User: My target is dethiobiotin synthetase from Cyanobacteriota: MDYKTACEFAIAQGLPTGENPDAFLLRLQAGEPPVPGQVTSLLLALSIIAEQSQEQQLLERHLVCALHRLAMESRQAFVQHKQSGLIWPPLLDQDLTRIAIAVGKIFAPQQAIALRPGQ

My starting design is a 64-residue minibinder: SFEEYLKKLTDSELESSAGNYRFFIKAMEANGAEEDEELKRPLNDAKRNLRAVEKELRRRRAAQ

Co-folded model of the target and the binder:
Amino acid sequence: MDYKTACEFAIAQGLPTGENPDAFLLRLQAGEPPVPGQVTSLLLALSIIAEQSQEQQLLERHLVCALHRLAMESRQAFVQHKQSGLIWPPLLDQDLTRIAIAVGKIFAPQQAIALRPGQ
Amino acid sequence: SFEEYLKKLTDSELESSAGNYRFFIKAMEANGAEEDEELKRPLNDAKRNLRAVEKELRRRRAAQ
């Protein structure tokens, strides 16, 4: 599986265009659980991005937006619906934490010392 | 059961689930998961689940 395909999958899940009503973010915002296979495939895509982005200095803007939404807006949707009384699948809370950790590894695998002036 | 749960999903949800499992299986096989004892079980679970999703989709098409 190449980096481009993994990025396209993640973008489709976190920055949907309306042509994919079953995108991960859209489902959670609607109070619907992920479809079978969706979380495991998303986590795999994120791991591929994390492994291969270590060789790259830059992330594409659409990817960055999608990753942010997958980590932050999906958690917000989960919390909001849970507060309204929705019963989520038992493992979804853990899966959202795993997604957030995976996104964190893409953004900041090693910090401060790796930053260079002018980059 | 997983098969009973699938009968509650819409056609669109089933097609989306199948696509997700196909993505997962393709990615895992490209990384040699069939030869890795720790990855072999999740790969086989995904294949079994994909077969169940495809079976339900075929059942629905036969009923049309």
């Amino acid at each position: 599986m190449d980096y481009k395909t993994a990025c396209e999958f993640a973008i489709a899940q976190g920055l949907p265009t309306g042509e994919n009503p079953d995108a991960f973010l859209l489902r959670l915002q609607a109070g619907e659980p992920p479809v079978p296979g969706q979380v495991t495939s998303l986590l795999l895509a994120l791991s591929i991005i994390a492994e291969q982005s270590q060789e790259q200095q830059l992330l594409e803007r659409h990817l960055v937006c999608a990753l942010h939404r997958l980590a932050m807006e999906s958690r917000q949707a989960f919390v909001q619906h849970k507060q309204s009384g929705l019963i989520w699948p038992p493992l979804l809370d853990q899966d959202l934490t795993r997604i957030a950790i995976a996104v964190g590894k893409i953004f900041a695998p090693q910090q401060a010392i790796a930053l260079r002036p002018g980059q | 059961s997983f098969e009973e749960y699938l009968k509650k999903l819409t056609d669109s949800e089933l097609e989306s689930s199948a696509g997700n499992y196909r993505f997962f299986i393709k990615a895992m096989e490209a990384n040699g998961a069939e030869e890795d004892e720790e990855l072999k079980r999740p790969l086989n679970d995904a294949k079994r689940n994909l077969r169940a999703v495809e079976k339900e989709l075929r059942r629905r098409r036969a009923a049309q």

Where do they meet?

Reply: The binder's second helix lies across a target loop, V35 to G37, and a helical surface that includes F9, S41 and L44. Binder F2, Y5 and L9 gather around target P36, while binder E13 forms a salt bridge with target R27. All structures and binding effects here are computed predictions, not laboratory measurements. Each binder mutant is compared with the parent, the best design so far.

User: What's the effect of F23I on binding?

Reply: Negative, and strongly so in the prediction. Binder F23, on the second helix, contacts target M1, F9, S41 and A45. Isoleucine keeps only F9, and binder F24 and M28 lose contacts too. The smaller, branched side chain probably cannot span the surface the ring covers.

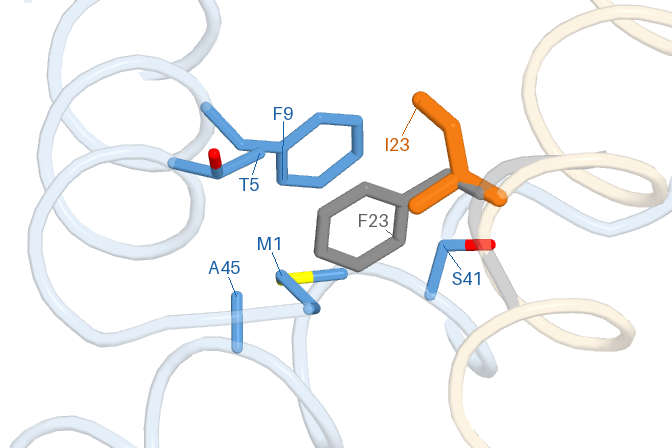
F23I, with the old side chain gray, the new one orange, and target M1, T5, F9, S41 and A45 blue. Only one of the repeated predictions is pictured each time, with dashes for its possible hydrogen bonds; the description keeps to bonds found in a majority of the models.

User: What's the verdict on N20I/M28I?

Reply: Unfavourable, with much weaker predicted binding. In the parent's second helix, N20 rests against target G37 and Q38 and its backbone hydrogen-bonds to S41, while binder M28 touches target L44. The mutant cannot be placed reliably, and the two mutations' effects cannot be separated.

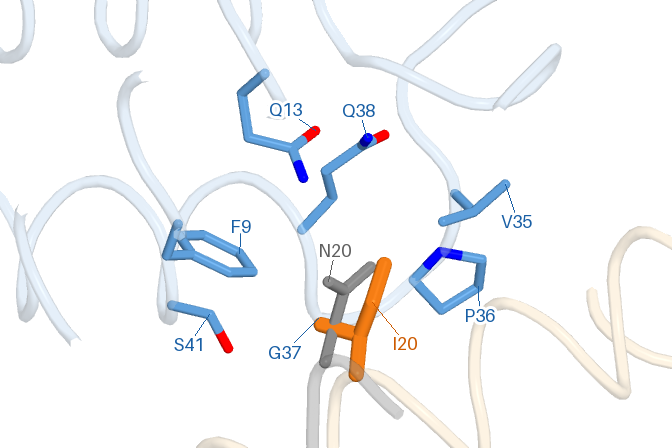
N20I beside target G37, Q38 and S41.

User: After L9F, does the binder attach better?

Reply: No, it is predicted to attach about as before. Either residue at this binder loop position touches target P36. Binder L6 gains contact with that proline as Y5 loses it, and binder S12 loses its hydrogen bond to target D22. The ring seems merely to rearrange contacts, and L9 stays.

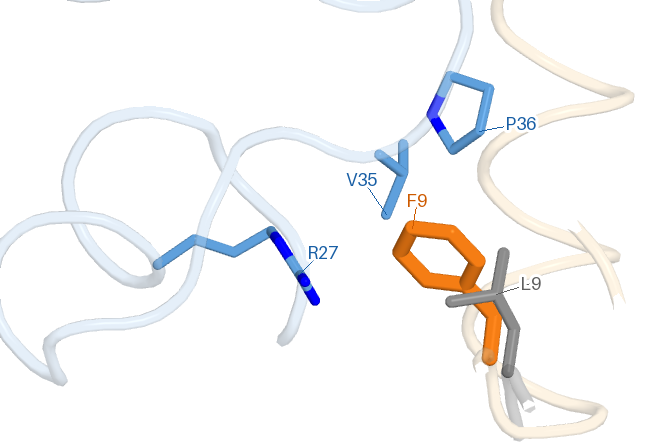
L9F near target R27, V35 and P36.

User: Would D45A hurt the binder's grip?

Reply: No, it is predicted to improve it, and this mutant becomes the parent. Position 45, on the binder's third helix, makes no stable target contact with either residue, so contacts don't explain the gain. Alanine favours helices more than aspartate does and may steady the fold.

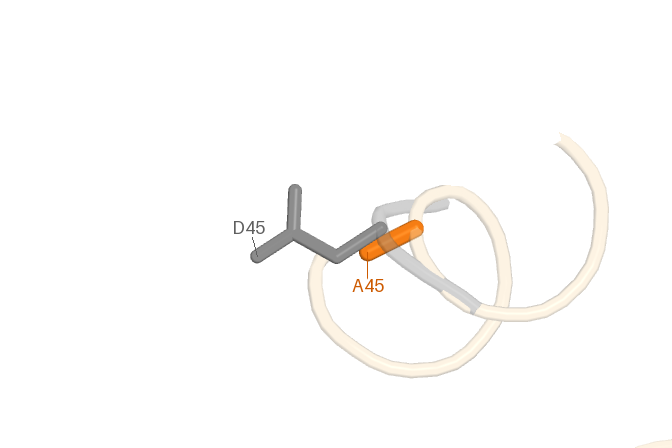
D45A, with no target residue close enough to draw.

User: What does S16N/F23L do to binding?

Reply: The predicted effect is strongly negative. Binder S16 ordinarily touches target D22, and this parent's F23 meets target A6, F9, S41 and A45. No dependable bound arrangement emerges for the mutant. Losing the ring may matter, as with F23I, but S16N could contribute too.

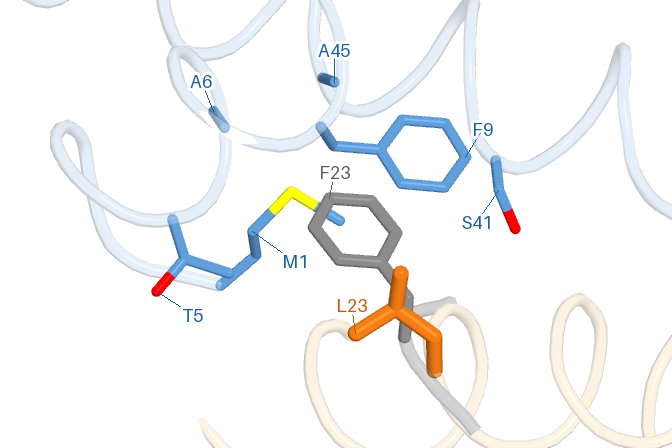
F23L among target A6, F9, S41 and A45.

User: What's the verdict on N20P?

Reply: Unfavourable: modelled binding is far weaker. The mutant's position is too uncertain to say what becomes of the contacts with target G37, Q38 and S41. Proline lacks a backbone amide hydrogen and probably disrupts the binder's main contact helix.

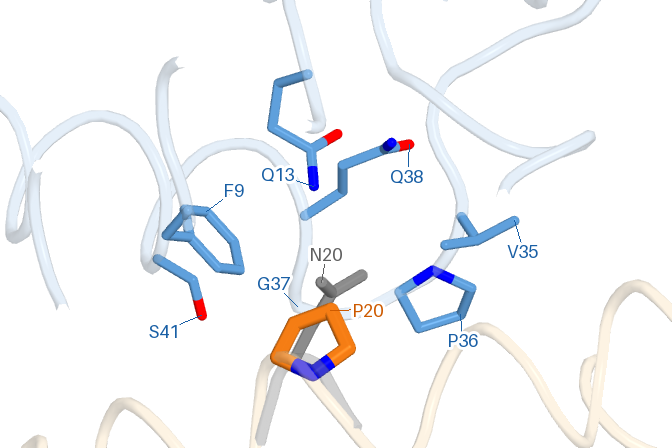
N20P laid onto the parent's pose, near target G37, Q38 and S41.

User: Does the binder attach better with A27M?

Reply: Yes, it is predicted to attach better. Binder A27, on the second helix, touches only target L44 in the parent, whereas methionine reaches target D2, T5 and I48. Its long, flexible side chain seems to cover surface that alanine leaves open. The parent now carries A27M/D45A.

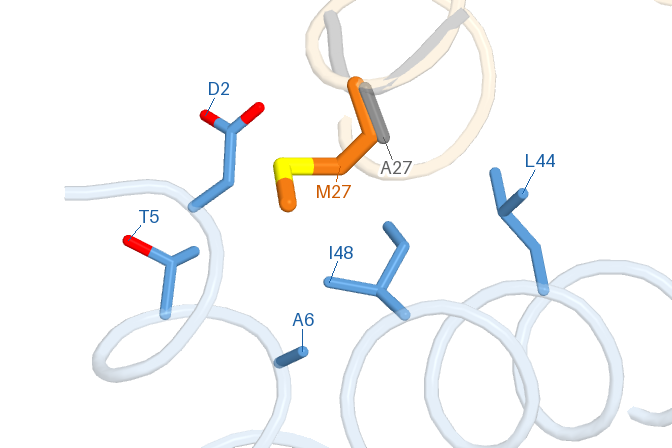
A27M with target D2, T5, L44 and I48.

User: Would S12H hurt the grip?

Reply: No, predicted binding holds steady. Near the start of the binder's second helix, histidine keeps serine's hydrogen bond to target D22 and also leans against target P21 and D22. The extra contact brings no clear benefit, so the parent is unchanged.

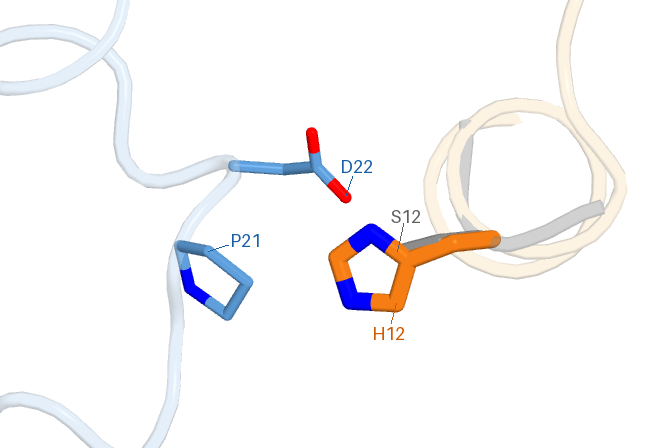
S12H beside target P21 and D22.

User: What's the effect of A30S?

Reply: Neutral, by prediction. Binder position 30, late in the second helix, only grazes target D2 as either alanine or serine, so the added hydroxyl probably has little to engage. A30 stays.

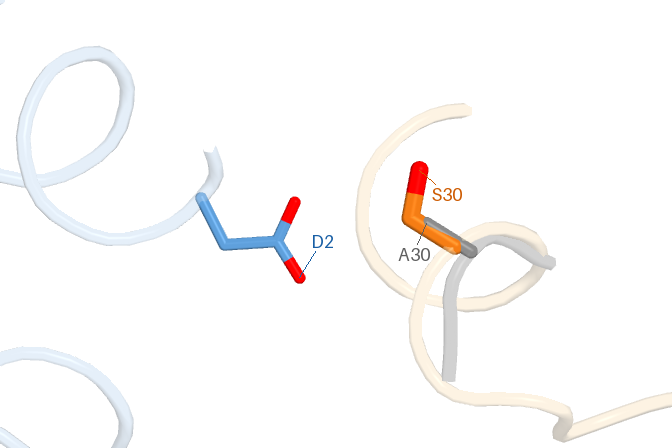
A30S near target D2.

User: And the verdict on N20S/R61A?

Reply: Unfavourable, with weaker computed binding. Serine keeps the contact with target G37 and the backbone hydrogen bond to S41, but loses Q38. Binder position 61, on the third helix, has no lasting target contact either way. The loss at Q38 is a plausible cause, though R61A may also influence the result.

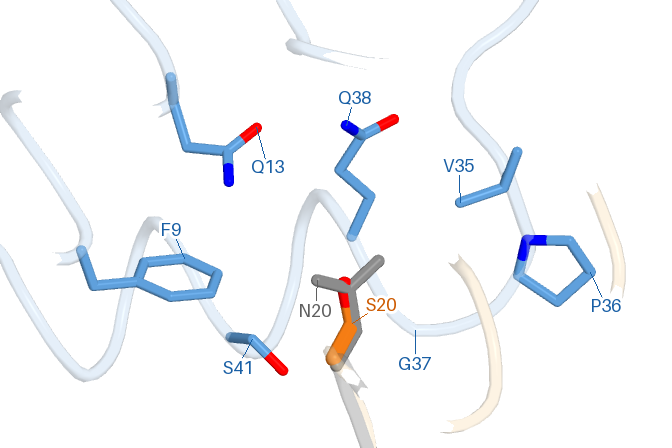
N20S facing target G37, Q38 and S41.

User: After N20A, does the binder attach better?

Reply: No, it is expected to attach far less well. Alanine also retains target G37 and the backbone bond to S41 while losing Q38. A new hydrogen bond from binder S16 to target D22 doesn't compensate. This suggests that asparagine's side chain matters in its own right.

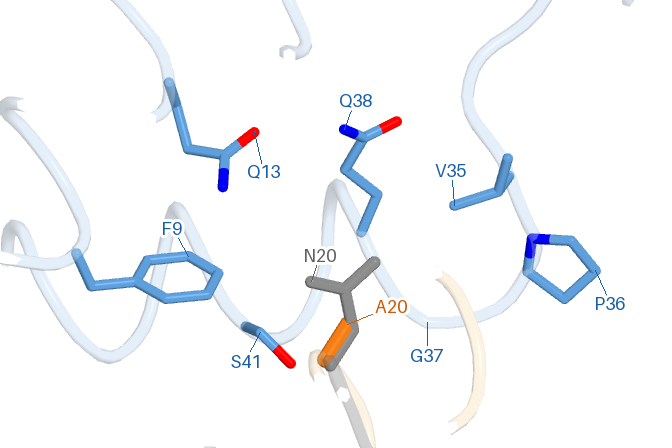
N20A next to target G37, Q38 and S41.

User: Would S16V hurt the binder's hold?

Reply: Yes, it is predicted to weaken binding sharply. On the binder's second helix, valine keeps serine's contact with target D22 and adds V35, so lost contacts aren't the explanation. A branched, nonpolar group may crowd this spot or sit poorly beside the charged aspartate.

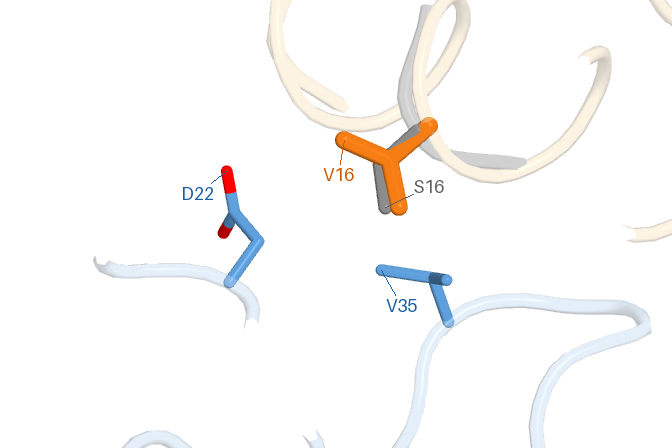
S16V with target D22 and V35.

User: What's the effect of M27A/P42E?

Reply: Strongly negative for predicted binding. Back as alanine, binder residue 27 trades target D2, T5 and I48 for M1 and L44, and binder F23 shifts from target T5 to M1. Binder position 42, on the third helix, makes no consistent target contact before or after. The drop fits the earlier benefit of A27M, although P42E may add to it.

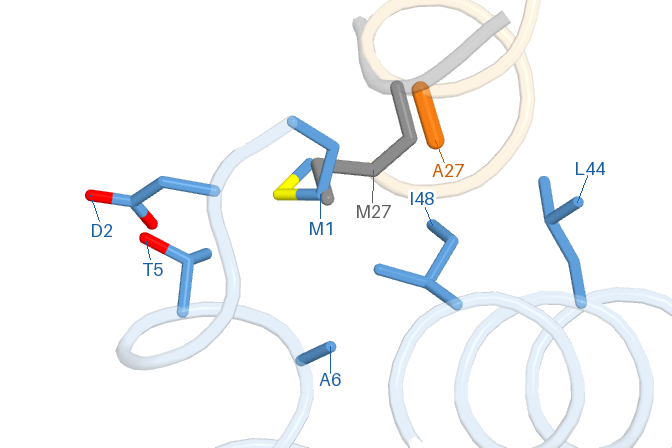
M27A among target M1, D2, T5, L44 and I48.

User: What's the verdict on N20D?

Reply: Unfavourable, with far weaker binding predicted. Where asparagine sits against target G37 and Q38, aspartate yields no trustworthy placement of the binder. The two are nearly the same size, so the likely trouble is the negative charge or the loss of the amide's hydrogen-bond donor.

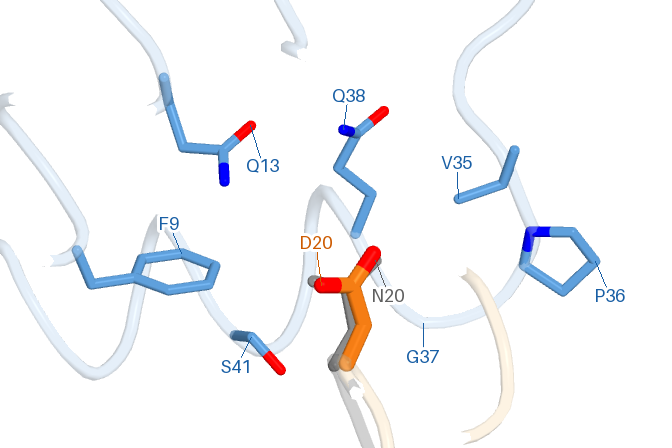
N20D near target G37, Q38 and S41.

User: Does Y21L make the binder attach better?

Reply: No, modelled attachment is much poorer. Binder Y21, midway along the second helix, lies against target P36 and G37 and hydrogen-bonds to the G37 backbone. Leucine touches only G37 and cannot make that bond, although binder N20 gains contact with target F9. The missing ring, hydroxyl or both could be responsible.

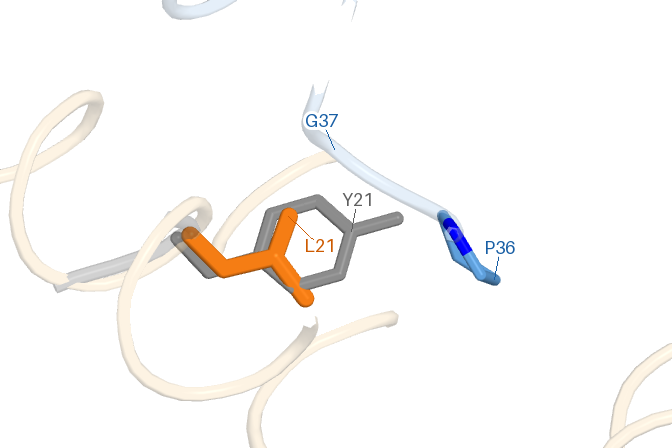
Y21L beside target P36 and G37.

User: Would F2Y/M28L hurt the grip?

Reply: Yes, predicted binding weakens greatly. On the binder's first helix, F2 sits against target P36, which tyrosine only brushes. Leucine at binder position 28 still meets target L44, as methionine does. Looser packing at the proline or a changed fit at L44 could be the cause, and the pair doesn't distinguish them.

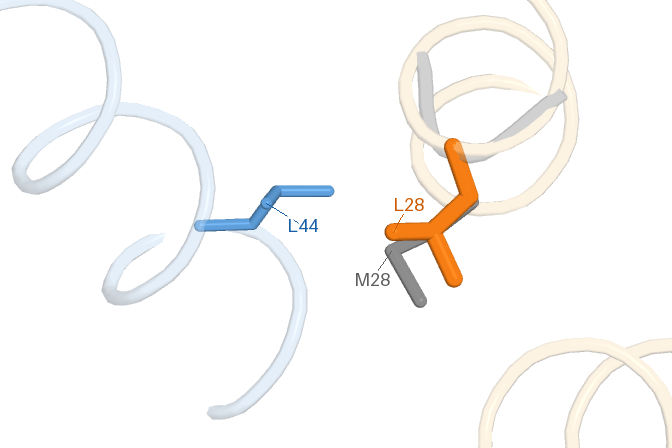
M28L beside target L44.

User: What's the effect of S12H/N31M?

Reply: Positive, according to the prediction, and both mutations join the parent. Late in the binder's second helix, N31 hardly reaches target D2, while methionine settles against the nonpolar target residues M1 and I48. Binder H12 keeps serine's hydrogen bond to target D22. Since S12H alone is neutral on the same parent, N31M probably supplies the gain, though the two could cooperate.

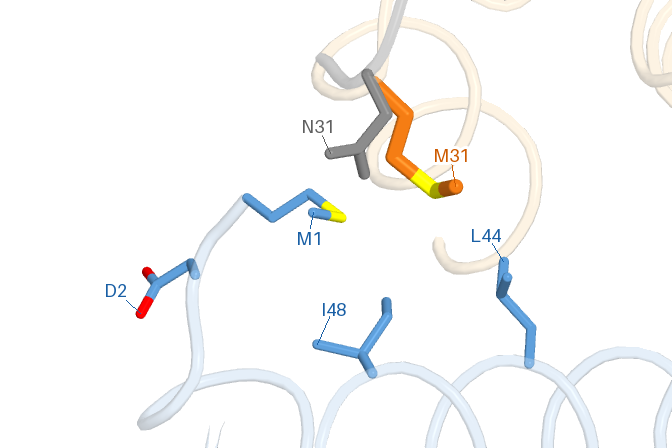
N31M with target M1, D2, L44 and I48.

User: What's the verdict on Y21F?

Reply: Neutral. Predicted binding is about the same, so Y21 stays. Phenylalanine still covers target P36 and G37, but the hydrogen bond to G37 goes, as does binder F24's contact with target S41. Set beside Y21L, this suggests that the ring matters more than the hydroxyl.

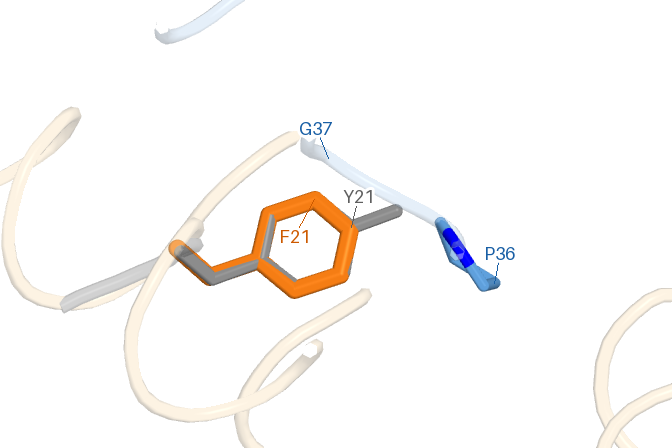
Y21F next to target P36 and G37.

User: After N20R, does the binder attach better?

Reply: No, it is predicted to attach far less well. There is no reliable complex to compare with asparagine's contacts at target G37, Q38 and S41. Long, charged arginine probably fits poorly where the binder helix runs so close to the target.

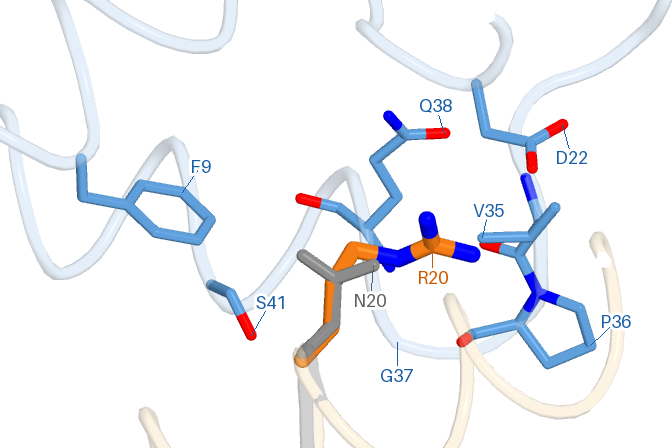
N20R laid onto the parent's pose, near target G37, Q38 and S41.

User: Which design is best overall, and what does this target want?

Reply: The best carries S12H/A27M/N31M/D45A: SFEEYLKKLTDHELESSAGNYRFFIKMMEAMGAEEDEELKRPLNAAKRNLRAVEKELRRRRAAQ

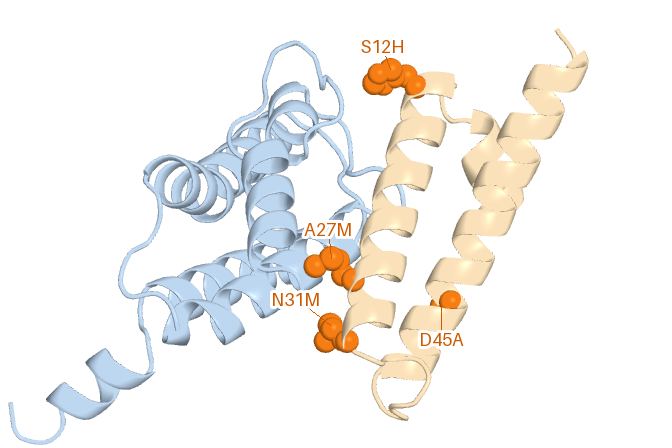
The whole final complex, with the target pale blue, the binder pale orange and the side chains that differ from the start as orange spheres.

Its predicted binding is far better than the starting design's, and its interface is modelled with confidence.

The predictions favour an unbroken binder helix with asparagine at 20 against target G37 and Q38, an aromatic ring at 21 over target P36 and G37, and phenylalanine at 23 against target F9, S41 and A45. They also favour methionine's long, nonpolar reach at binder 27 and probably 31, toward target I48 and the target's N-terminal residues. Small, polar serine suits binder 16 beside target D22, and alanine suits binder 45, away from the interface.

The model also keeps binder F2, Y5 and S17 around target P36, binder E13 paired with target R27, and binder F24 and M28 on target L44, though no mutant isolates their contributions. Binder positions 9, 12 and 30 tolerate the replacements tried. The predictions argue against replacing binder N20, whether with a smaller, charged or helix-breaking residue, against valine at 16, and against exchanging the rings at 21 or 23 for branched aliphatic side chains.